A methionine on one of the target's helices offers a flexible, oily side chain, and the starting binder gathers around it. The target is a GntR family transcriptional regulator from Pseudomonadota, possibly just one domain of it, and the binder is a helical miniprotein of 84 residues. Every structure and outcome here is computed, and none comes from an experiment.

Target sequence: MFDIQPSSPTPIYRQVIDQVRRLVAGGQLRACDELPSVRSVAERHAINPMTVSKAYSLLEAEGLLTRRRGVGMAVAEGARPAHPPSDRLALLQPALDAAAQQAAQLGLPRETVLQAFDTALRALLTDPKSTP

Starting binder: PSPAVRAVRRIRAFLEAGDKENFFYYLFRFVRRYGDRFERDGLTEAARLARALYRLMLSDKDPDENFDAMKRYFDRLARLVEAR

Modelled complex:
């Protein structure tokens, strides 16, 4: 479920939070869907279980997750499901702005950057029946 | 025992078992739930410890760097809660 980048300047607990938010906004996680256990995430990604617990605790505190039978985490029933594409794009916009600024600092031609991004998207979005 | 005393005892049991997942989870819920309540009840030192714990738990530091401080603040808070 998660793509953890330990070398990222973004703290790991924040990466988990942002990914859950995007999965809910995009409709990949729906109300009452169960999240993987803290233990399984920590073992799979070789990270401190306290870091995953922090991410899940913060998401519960803001009402996106809730604890269910057997102490598992699930998407809250009142969580917002899929958003219109324009609202979902707003969640992506800060990353786009940062990438554009870095591309400008590197002096990259516009078409080179657009083709590189298109290639990256095709690696992730080319299976219409397996959309993440 | 009061709900606060029961919560403290549960959190302590997780700490003693080395269960970092549940130690963090239940401590975070405890300080959020009881922080304002301690202030309203005139438990000024407990309220200050709960706020300090909350800030430590939200800090961007590696959890291992904060763990000893969280334990110390929790132990002090727990003693105040249980002394009632």
């Amino acid at each position: 479920m998660f793509d953890i980048q330990p070398s990222s300047p973004t703290p790991i607990y924040r990466q988990v939070i942002d990914q859950v938010r995007r999965l809910v906004a995009g409709g990949q996680l729906r109300a009452c869907d169960e999240l993987p256990s803290v233990r399984s995430v920590a073992e799979r990604h070789a990270i401190n279980p306290m870091t995953v617990s922090k991410a899940y605790s913060l998401l519960e505190a803001e009402g996106l997750l809730t604890r269910r039978r057997g102490v598992g985490m699930a998407v809250a029933e009142g969580a917002r499901p899929a958003h219109p594409p324009s609202d979902r794009l707003a969640l992506l916009q800060p990353a786009l702005d940062a990438a554009a600024q870095q591309a400008a600092q590197l002096g990259l031609p516009r078409e080179t950057v657009l083709q590189a991004f298109d290639t990256a998207l095709r690696a992730l979005l080319t299976d219409p029946k397996s959309t993440p | 025992p009061s709900p606060a005393v029961r919560a403290v005892r549960r959190i302590r049991a997780f700490l003693e078992a080395g269960d970092k997942e549940n130690f963090f989870y239940y401590l975070f819920r405890f300080v959020r739930r009881y922080g304002d309540r301690f202030e309203r009840d005139g438990l000024t030192e407990a309220a200050r410890l709960a706020r300090a714990l909350y800030r430590l738990m939200l800090s961007d530091k590696d959890p291992d760097e904060n763990f000893d401080a969280m334990k110390r603040y929790f132990d002090r808070l727990a003693r105040l809660v249980e002394a009632r």

That methionine is Met50, touched by the binder's Lys20, Phe24, Pro63 and Phe67. The binder's second helix runs along the target from Ser53 to Ala61, while the end of its third helix and the following loop meet the target's Lys54 and Tyr13. Each variant is made from the best design so far and compared with it, and replacements always refer to the binder.

The first variant makes two replacements in the second helix, E21Q and R29E. Glu21 rests against the target's Val38 and Ser53, with a backbone hydrogen bond to the latter, and Arg29 forms a salt bridge with the target's Glu60. The variant ranks worse and is set aside. It has no reliable predicted placement on the target. Turning an attractive charge pair into a repulsive one is a plausible cause, but either replacement could be responsible.

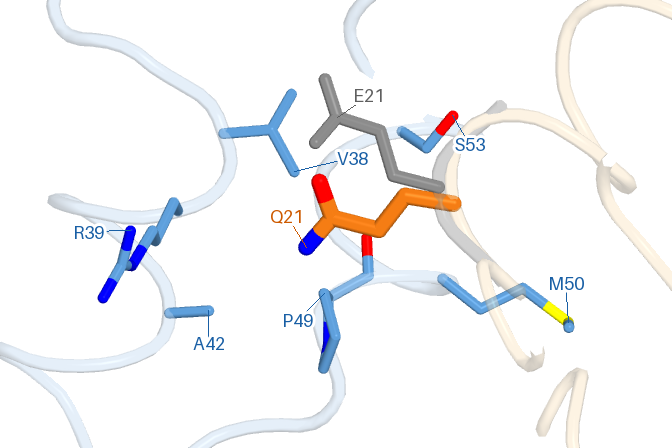
E21Q overlaid on the earlier design's pose near the target's Val38, Arg39 and Ser53, with the old side chain gray, the new one orange and target residues blue. In every panel, a dashed line is a polar contact in that particular model; some don't hold up in repeat predictions, and the text doesn't count them.

G35L replaces a second-helix glycine that has no consistent contact with the target. This ranks far better and becomes the best design so far. Leu35 makes no consistent contact either, but the interface shifts. The binder's Phe28 reaches the target's Ala61, its Ser59 backbone bonds to the target's Tyr13, and its Asp62 meets the target's Pro11, while its Asp64 loses a hydrogen bond to the target's Asn48. Leucine favors a helix much more than glycine does, so it may steady the structure that presents these residues.

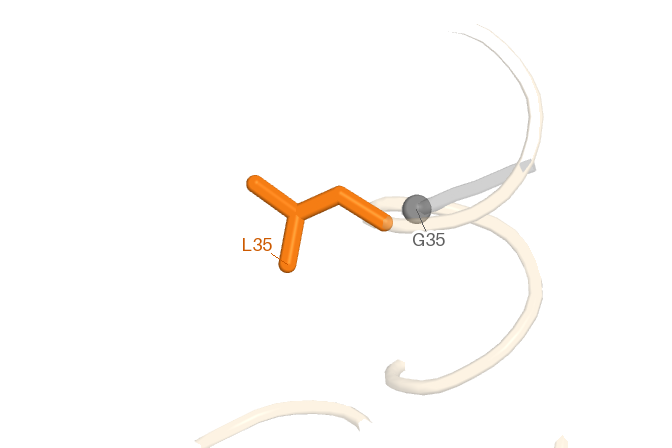
G35L, with no target residue near enough to be drawn.

K61E reverses a charge in the binder's loop, where Lys61 makes a backbone hydrogen bond to the target's Lys54. The result ranks far worse and is dropped. Glu61 only grazes Lys54, and the binder's Asp62 loses its hold on the target's Pro11 and Ile12, although its Asp64 regains the target's Asn48. The loop seems to sit differently in this design, for reasons the contacts do not reveal.

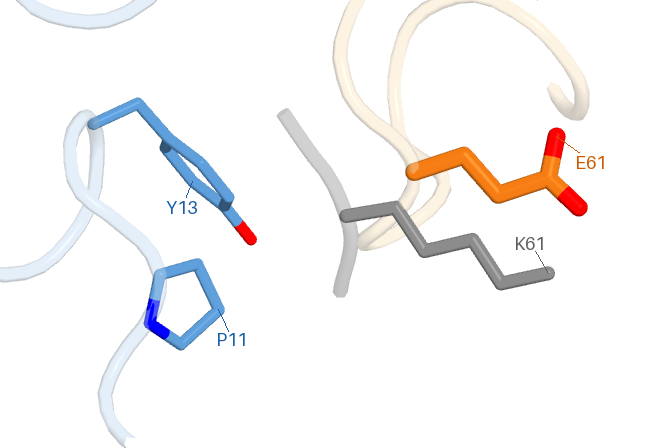
K61E beside the target's Pro11 and Tyr13.

The next variant pairs E21Q with F28V. Glu21 lies against the target's Val38 and Ser53, and Phe28 covers the target's Ser57, Leu58 and Ala61. Ranking far worse, the pair is discarded. No dependable bound arrangement emerges. Valine is probably too short to cover the same patch and is less suited to a helix, though E21Q again shares the suspicion.

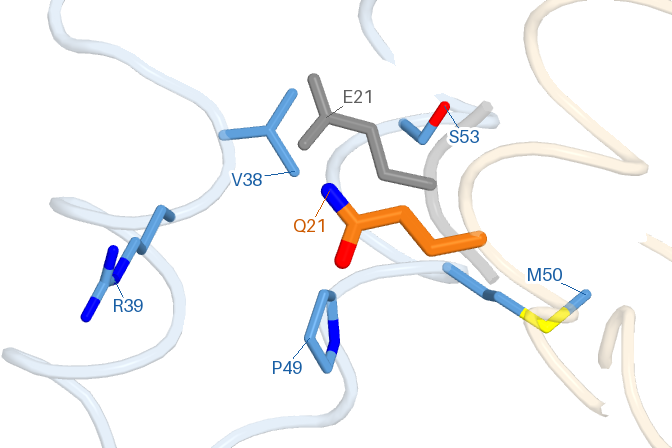
E21Q among the target's Val38, Arg39, Pro49, Met50 and Ser53.

F24H, R32Q and D62H arrive together. Phe24 sits among the target's Met50, Ser53, Lys54 and Ser57, and Arg32 touches the target's Ala61. Asp62 nestles against the target's Pro11, Ile12 and Thr51 and hydrogen-bonds to the backbone of Ile12 and Tyr13. This variant ranks far worse and is not kept. Its position on the target is uncertain, and with both the helix and the loop altered, no single replacement can be blamed.

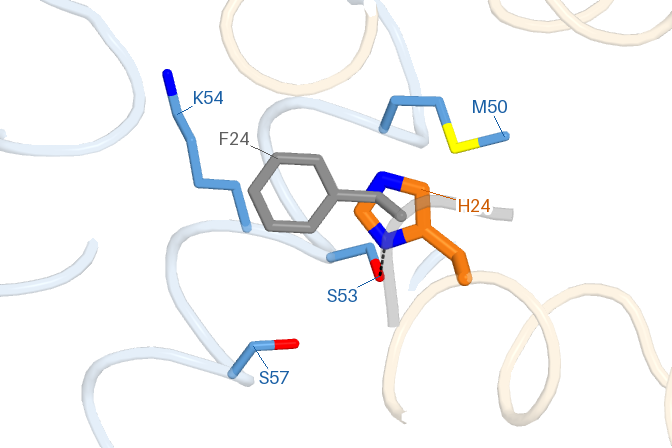
F24H with the target's Met50, Ser53, Lys54 and Ser57.

Y25F removes just a hydroxyl group. Tyr25 hydrogen-bonds to the target's Glu60 and lies against that residue and the target's Arg67 and Met73. The variant ranks far worse, so tyrosine stays. The prediction no longer settles on a trustworthy complex. Since the ring is preserved, the hydroxyl is the likely difference: it gives the Glu60 carboxylate a partner that phenylalanine cannot supply.

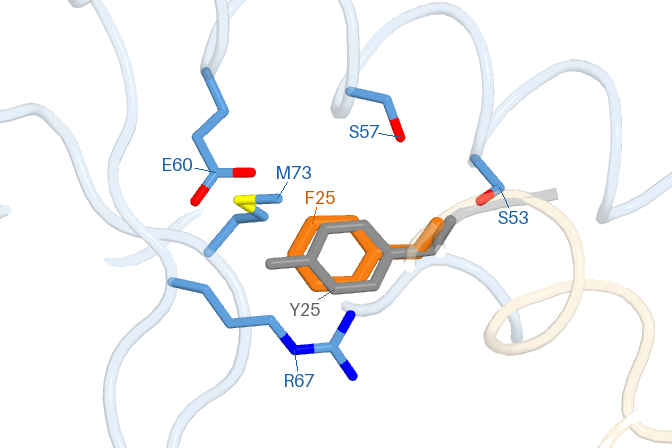
Y25F near the target's Glu60, Arg67 and Met73.

Next come T44V and D64E. Thr44, in the third helix, has no regular target contact, and Asp64, in the fourth, only brushes the target's Asn48 and Thr51. The pair ranks better, and both replacements are carried forward. Glu64 packs against Asn48 and hydrogen-bonds to Thr51, while Val44 stays out of the interface. Glutamate's extra methylene plausibly supplies the needed reach, but an effect of Val44 on the fold cannot be excluded.

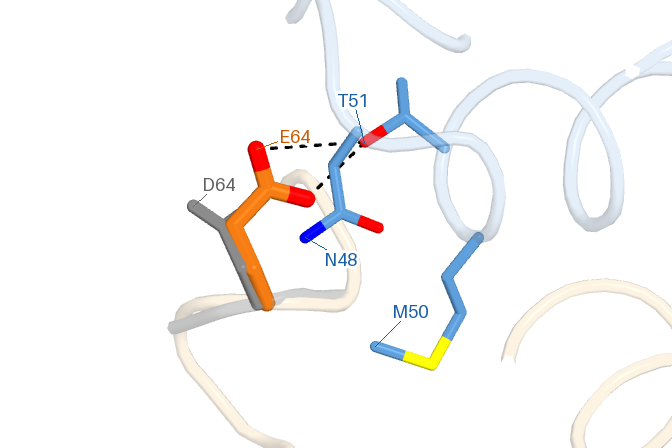
D64E beside the target's Asn48, Met50 and Thr51.

K61E returns, now with N66Y and R72A. Lys61 has its backbone bond to the target's Lys54, while Asn66 and Arg72, in the fourth helix, make no lasting target contact. The ranking is about the same, and the best design so far is unchanged. Glu61 keeps the backbone bond this time, Tyr66 adds a hydrogen bond to Lys54, and Ala72 stays clear of the target. Glutamate at 61 is therefore tolerable in some settings, and an added bond does not guarantee a gain.

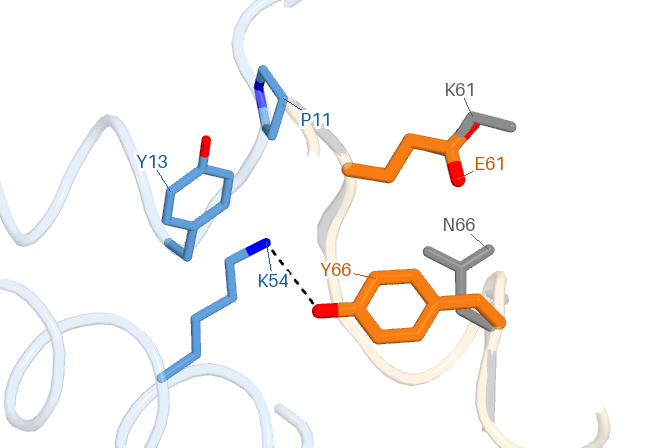
K61E and N66Y with the target's Pro11, Tyr13 and Lys54.

K61D, P63D and E64D put aspartates in and just after the loop. Lys61 bonds through its backbone to the target's Lys54, Pro63 fits against the target's Met50, Thr51 and Lys54, and Glu64 contacts the target's Asn48 and Thr51. The combination ranks far worse and is abandoned. No convincing docked structure is found. Losing proline's rigid, nonpolar ring, shortening residue 64 and crowding negative charges together could each contribute.

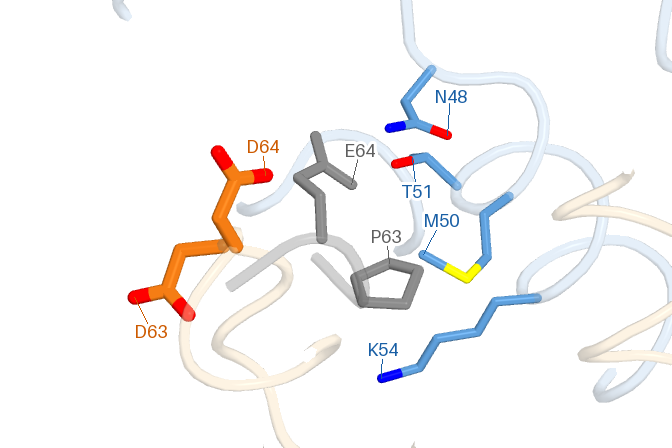
P63D and E64D overlaid on the earlier design's pose, near the target's Asn48, Met50, Thr51 and Lys54.

Another variant joins K20G to K61E and N66Y. Lys20 leans on the target's Met50, Lys61 has its backbone bond to the target's Lys54, and Asn66 has no steady partner on the target. This one ranks better, and all three replacements enter the best design so far. Gly20 hardly touches Met50, while the Glu61 backbone and Tyr66 both bond to Lys54. Compared with the earlier variant containing N66Y, this one loses Lys20 and keeps Arg72, so the advantage lies in one or both of those differences. The contacts do not explain it.

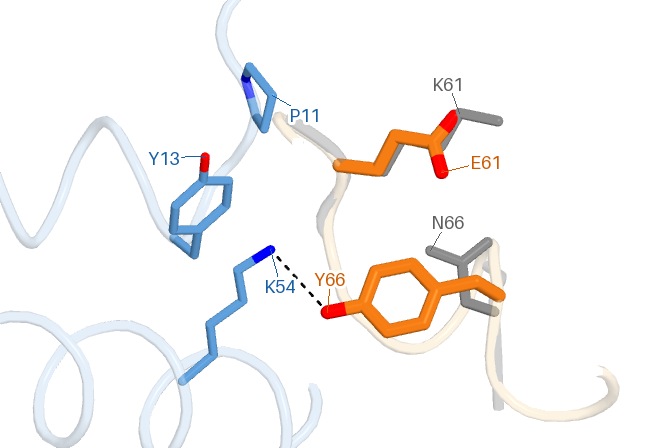
K61E and N66Y near the target's Pro11, Tyr13 and Lys54.

F24H now appears alone, replacing the ring that sits among the target's Met50, Ser53, Lys54 and Ser57. It ranks worse, and phenylalanine is retained. His24 still touches Met50 and Lys54 but loses both serines. The smaller, more polar ring probably fills this space less well, and is a poorer match for methionine and the hydrocarbon stem of lysine.

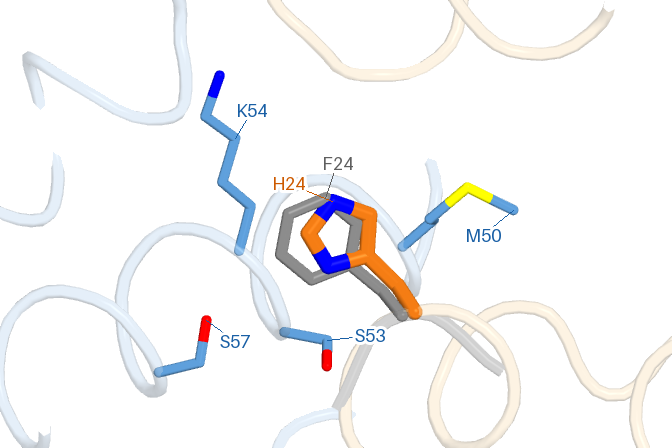
F24H among the target's Met50, Ser53, Lys54 and Ser57.

D62L exchanges an acid for a nonpolar side chain of similar shape. Asp62 touches the target's Pro11, Ile12 and Thr51 and bonds to the backbone of Ile12 and Tyr13. The variant ranks far worse and goes no further. Its binding geometry cannot be predicted with confidence. Ile12 and Tyr13 begin a helix, where backbone NH groups lack their usual partners. Aspartate is well suited to capping them, whereas leucine's side chain cannot accept a hydrogen bond.

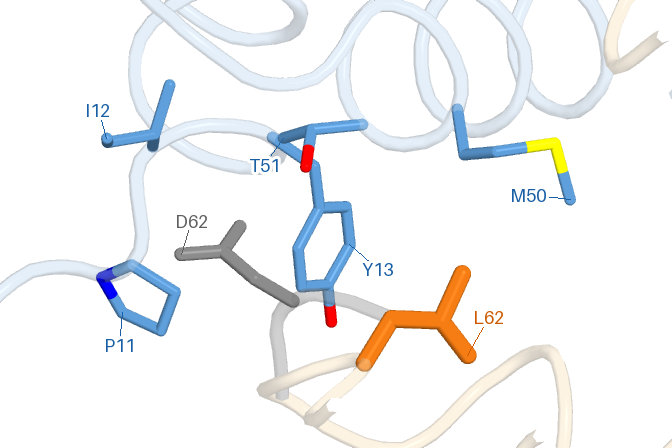
D62L beside the target's Pro11, Ile12, Tyr13, Met50 and Thr51.

S59H, D60F and D62V all fall in the loop. Ser59 makes backbone bonds to the target's Tyr13 and Lys54, Asp60 hydrogen-bonds to Tyr13 and forms a salt bridge with the target's Arg14, and Asp62 caps the target's helix. The trio ranks far worse and is left behind. There is no credible model of the complex to inspect. Removing both carboxylates probably strips away the loop's polar anchors, though the individual effects cannot be separated.

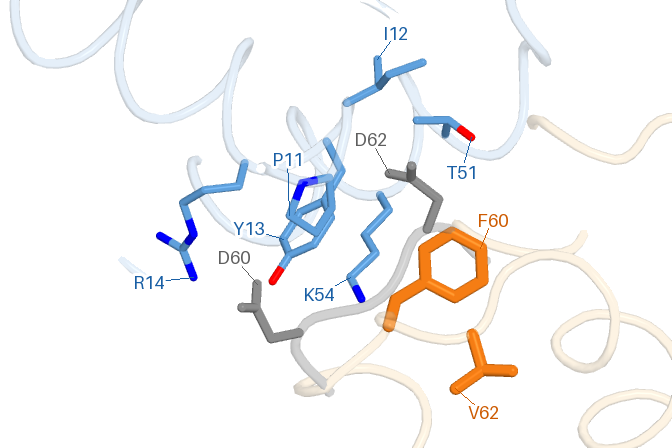
D62V and D60F overlaid on the earlier design's pose, near the target's Pro11, Ile12, Tyr13 and Arg14.

F28N, M57A and E61A each shrink a side chain. Phe28 covers the target's Ser57, Leu58 and Ala61, while the binder's Met57 and Glu61 make backbone bonds to the target's Lys54. Together they rank far worse, and none is adopted. Asn28 has no stable contact and the new Ala57 scarcely reaches Lys54, although binder position 61 keeps its bond. The binder's Glu21, Phe24 and Tyr25 also lose contacts, including the hydrogen bond from Tyr25 to the target's Glu60. Lost nonpolar bulk may loosen the seating of the whole second helix.

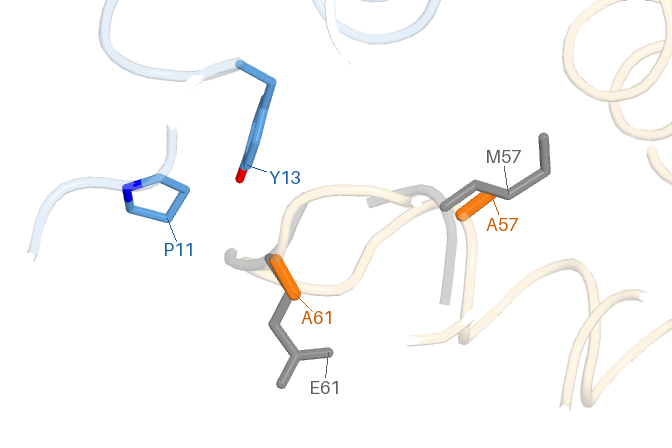
E61A and M57A, with the target's Pro11 and Tyr13.

D60S replaces the loop aspartate that engages the target's Tyr13 and Arg14. On its own it ranks far worse, so aspartate remains. Ser60 makes only a backbone bond to the target's Lys54, and the binder's Asp62 loses its contacts with the target's Pro11 and Ile12. Short, neutral serine cannot form the salt bridge, which likely helps hold the neighboring part of the loop in place.

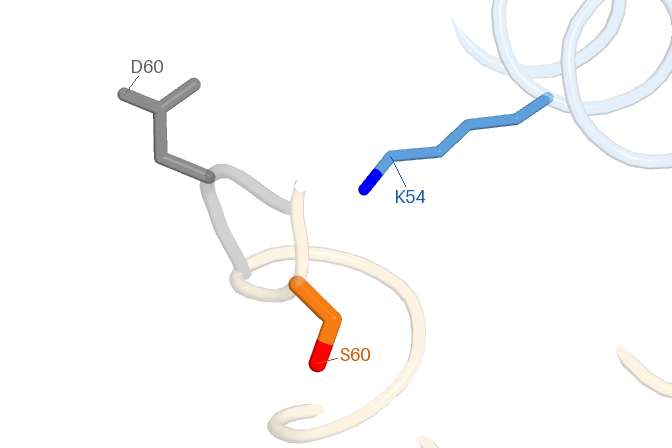
D60S near the target's Lys54, with the old binder overlaid on the new pose.

G20V, R32W and E61W each add bulk. Gly20 is barely in contact with the target's Met50, Arg32 touches the target's Ala61, and the binder's Glu61 has its backbone bond to the target's Lys54. The variant ranks far worse and is not taken up. Val20 packs against Met50, both tryptophans preserve the earlier contacts, and the binder's Asn22 gains a bond to the target's Arg67. Only the contact between the binder's Phe24 and the target's Ser57 disappears, so the contacts hardly account for so large a drop.

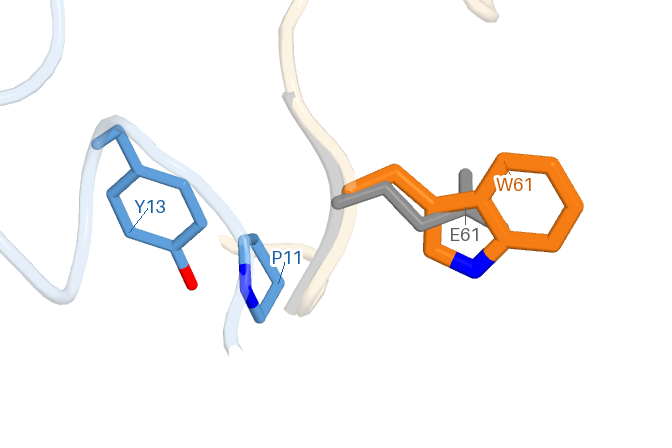
E61W beside the target's Pro11 and Tyr13.

E61K, D62Q and M70L are made together. Glu61 bonds through its backbone to the target's Lys54, Asp62 caps the helix at the target's Ile12 and Tyr13, and Met70 just skims the target's Met50. This set ranks worse and is not carried forward. Lys61 keeps the backbone bond, and Leu70 has no persistent contact. Gln62 still touches the target's Pro11 and Ile12 but makes neither capping bond. That loss is a likely cause, consistent with D62L, although it is not isolated here.

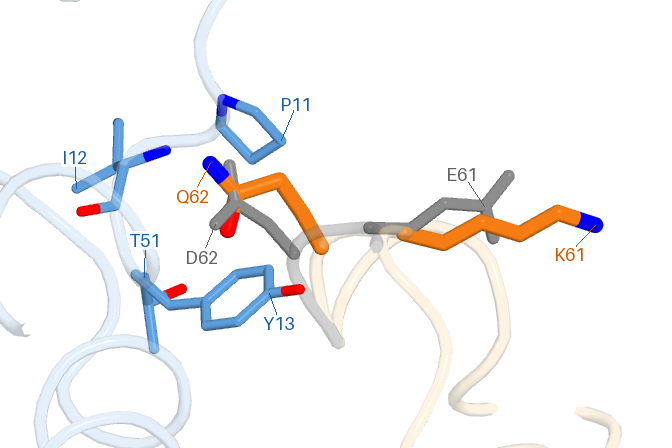
D62Q and E61K with the target's Pro11, Ile12, Tyr13 and Thr51.

The best design overall carries K20G, G35L, T44V, K61E, D64E and N66Y. It ranks far better than the start, and its interface is predicted with confidence.

Final binder: PSPAVRAVRRIRAFLEAGDGENFFYYLFRFVRRYLDRFERDGLVEAARLARALYRLMLSDEDPEEYFDAMKRYFDRLARLVEAR

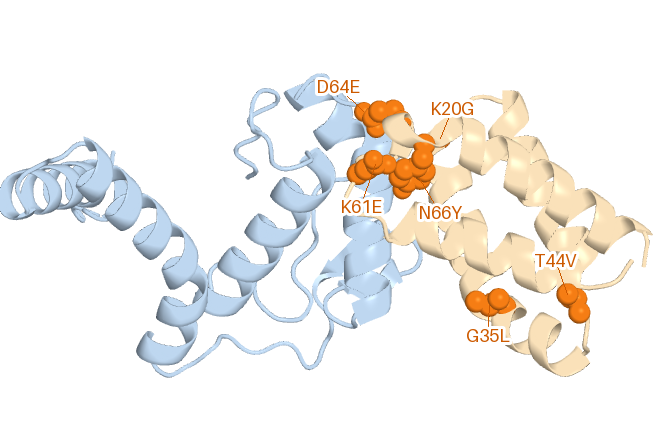
The final complex, with the target pale blue, the binder pale orange and side chains that differ from the start as orange spheres.

The predictions favor a binder that lays aromatic rings along the target's helix. Phe24 fills the space by the target's Met50 and Lys54, and Tyr25 offers a hydroxyl to the target's Glu60 and Arg67. Phe28 covers the target's Leu58 and Ala61, though it was only replaced alongside other residues. The binder's Pro63 and Phe67 complete the nonpolar surround of Met50.

In the loop, the predictions favor two aspartates: Asp60 for the target's Tyr13 and Arg14, and Asp62 for the exposed backbone of the target's Ile12 and Tyr13. Backbone groups of binder residues 57, 59 and 61 hold the target's Lys54, so loop shape appears important, and the choice of side chain at 61 depends on its setting. The binder's Glu64 and Tyr66 add hydrogen bonds to the target's Thr51 and Lys54, though neither was tested alone. Away from the interface, leucine is strongly favored over glycine at binder position 35.

For predicted binding, the changes to avoid are shrinking the rings, removing the Tyr25 hydroxyl and neutralizing either loop aspartate. Glutamine at 21 and added bulk at 20, 32 and 61 also call for caution, though the evidence against them comes only from combined replacements.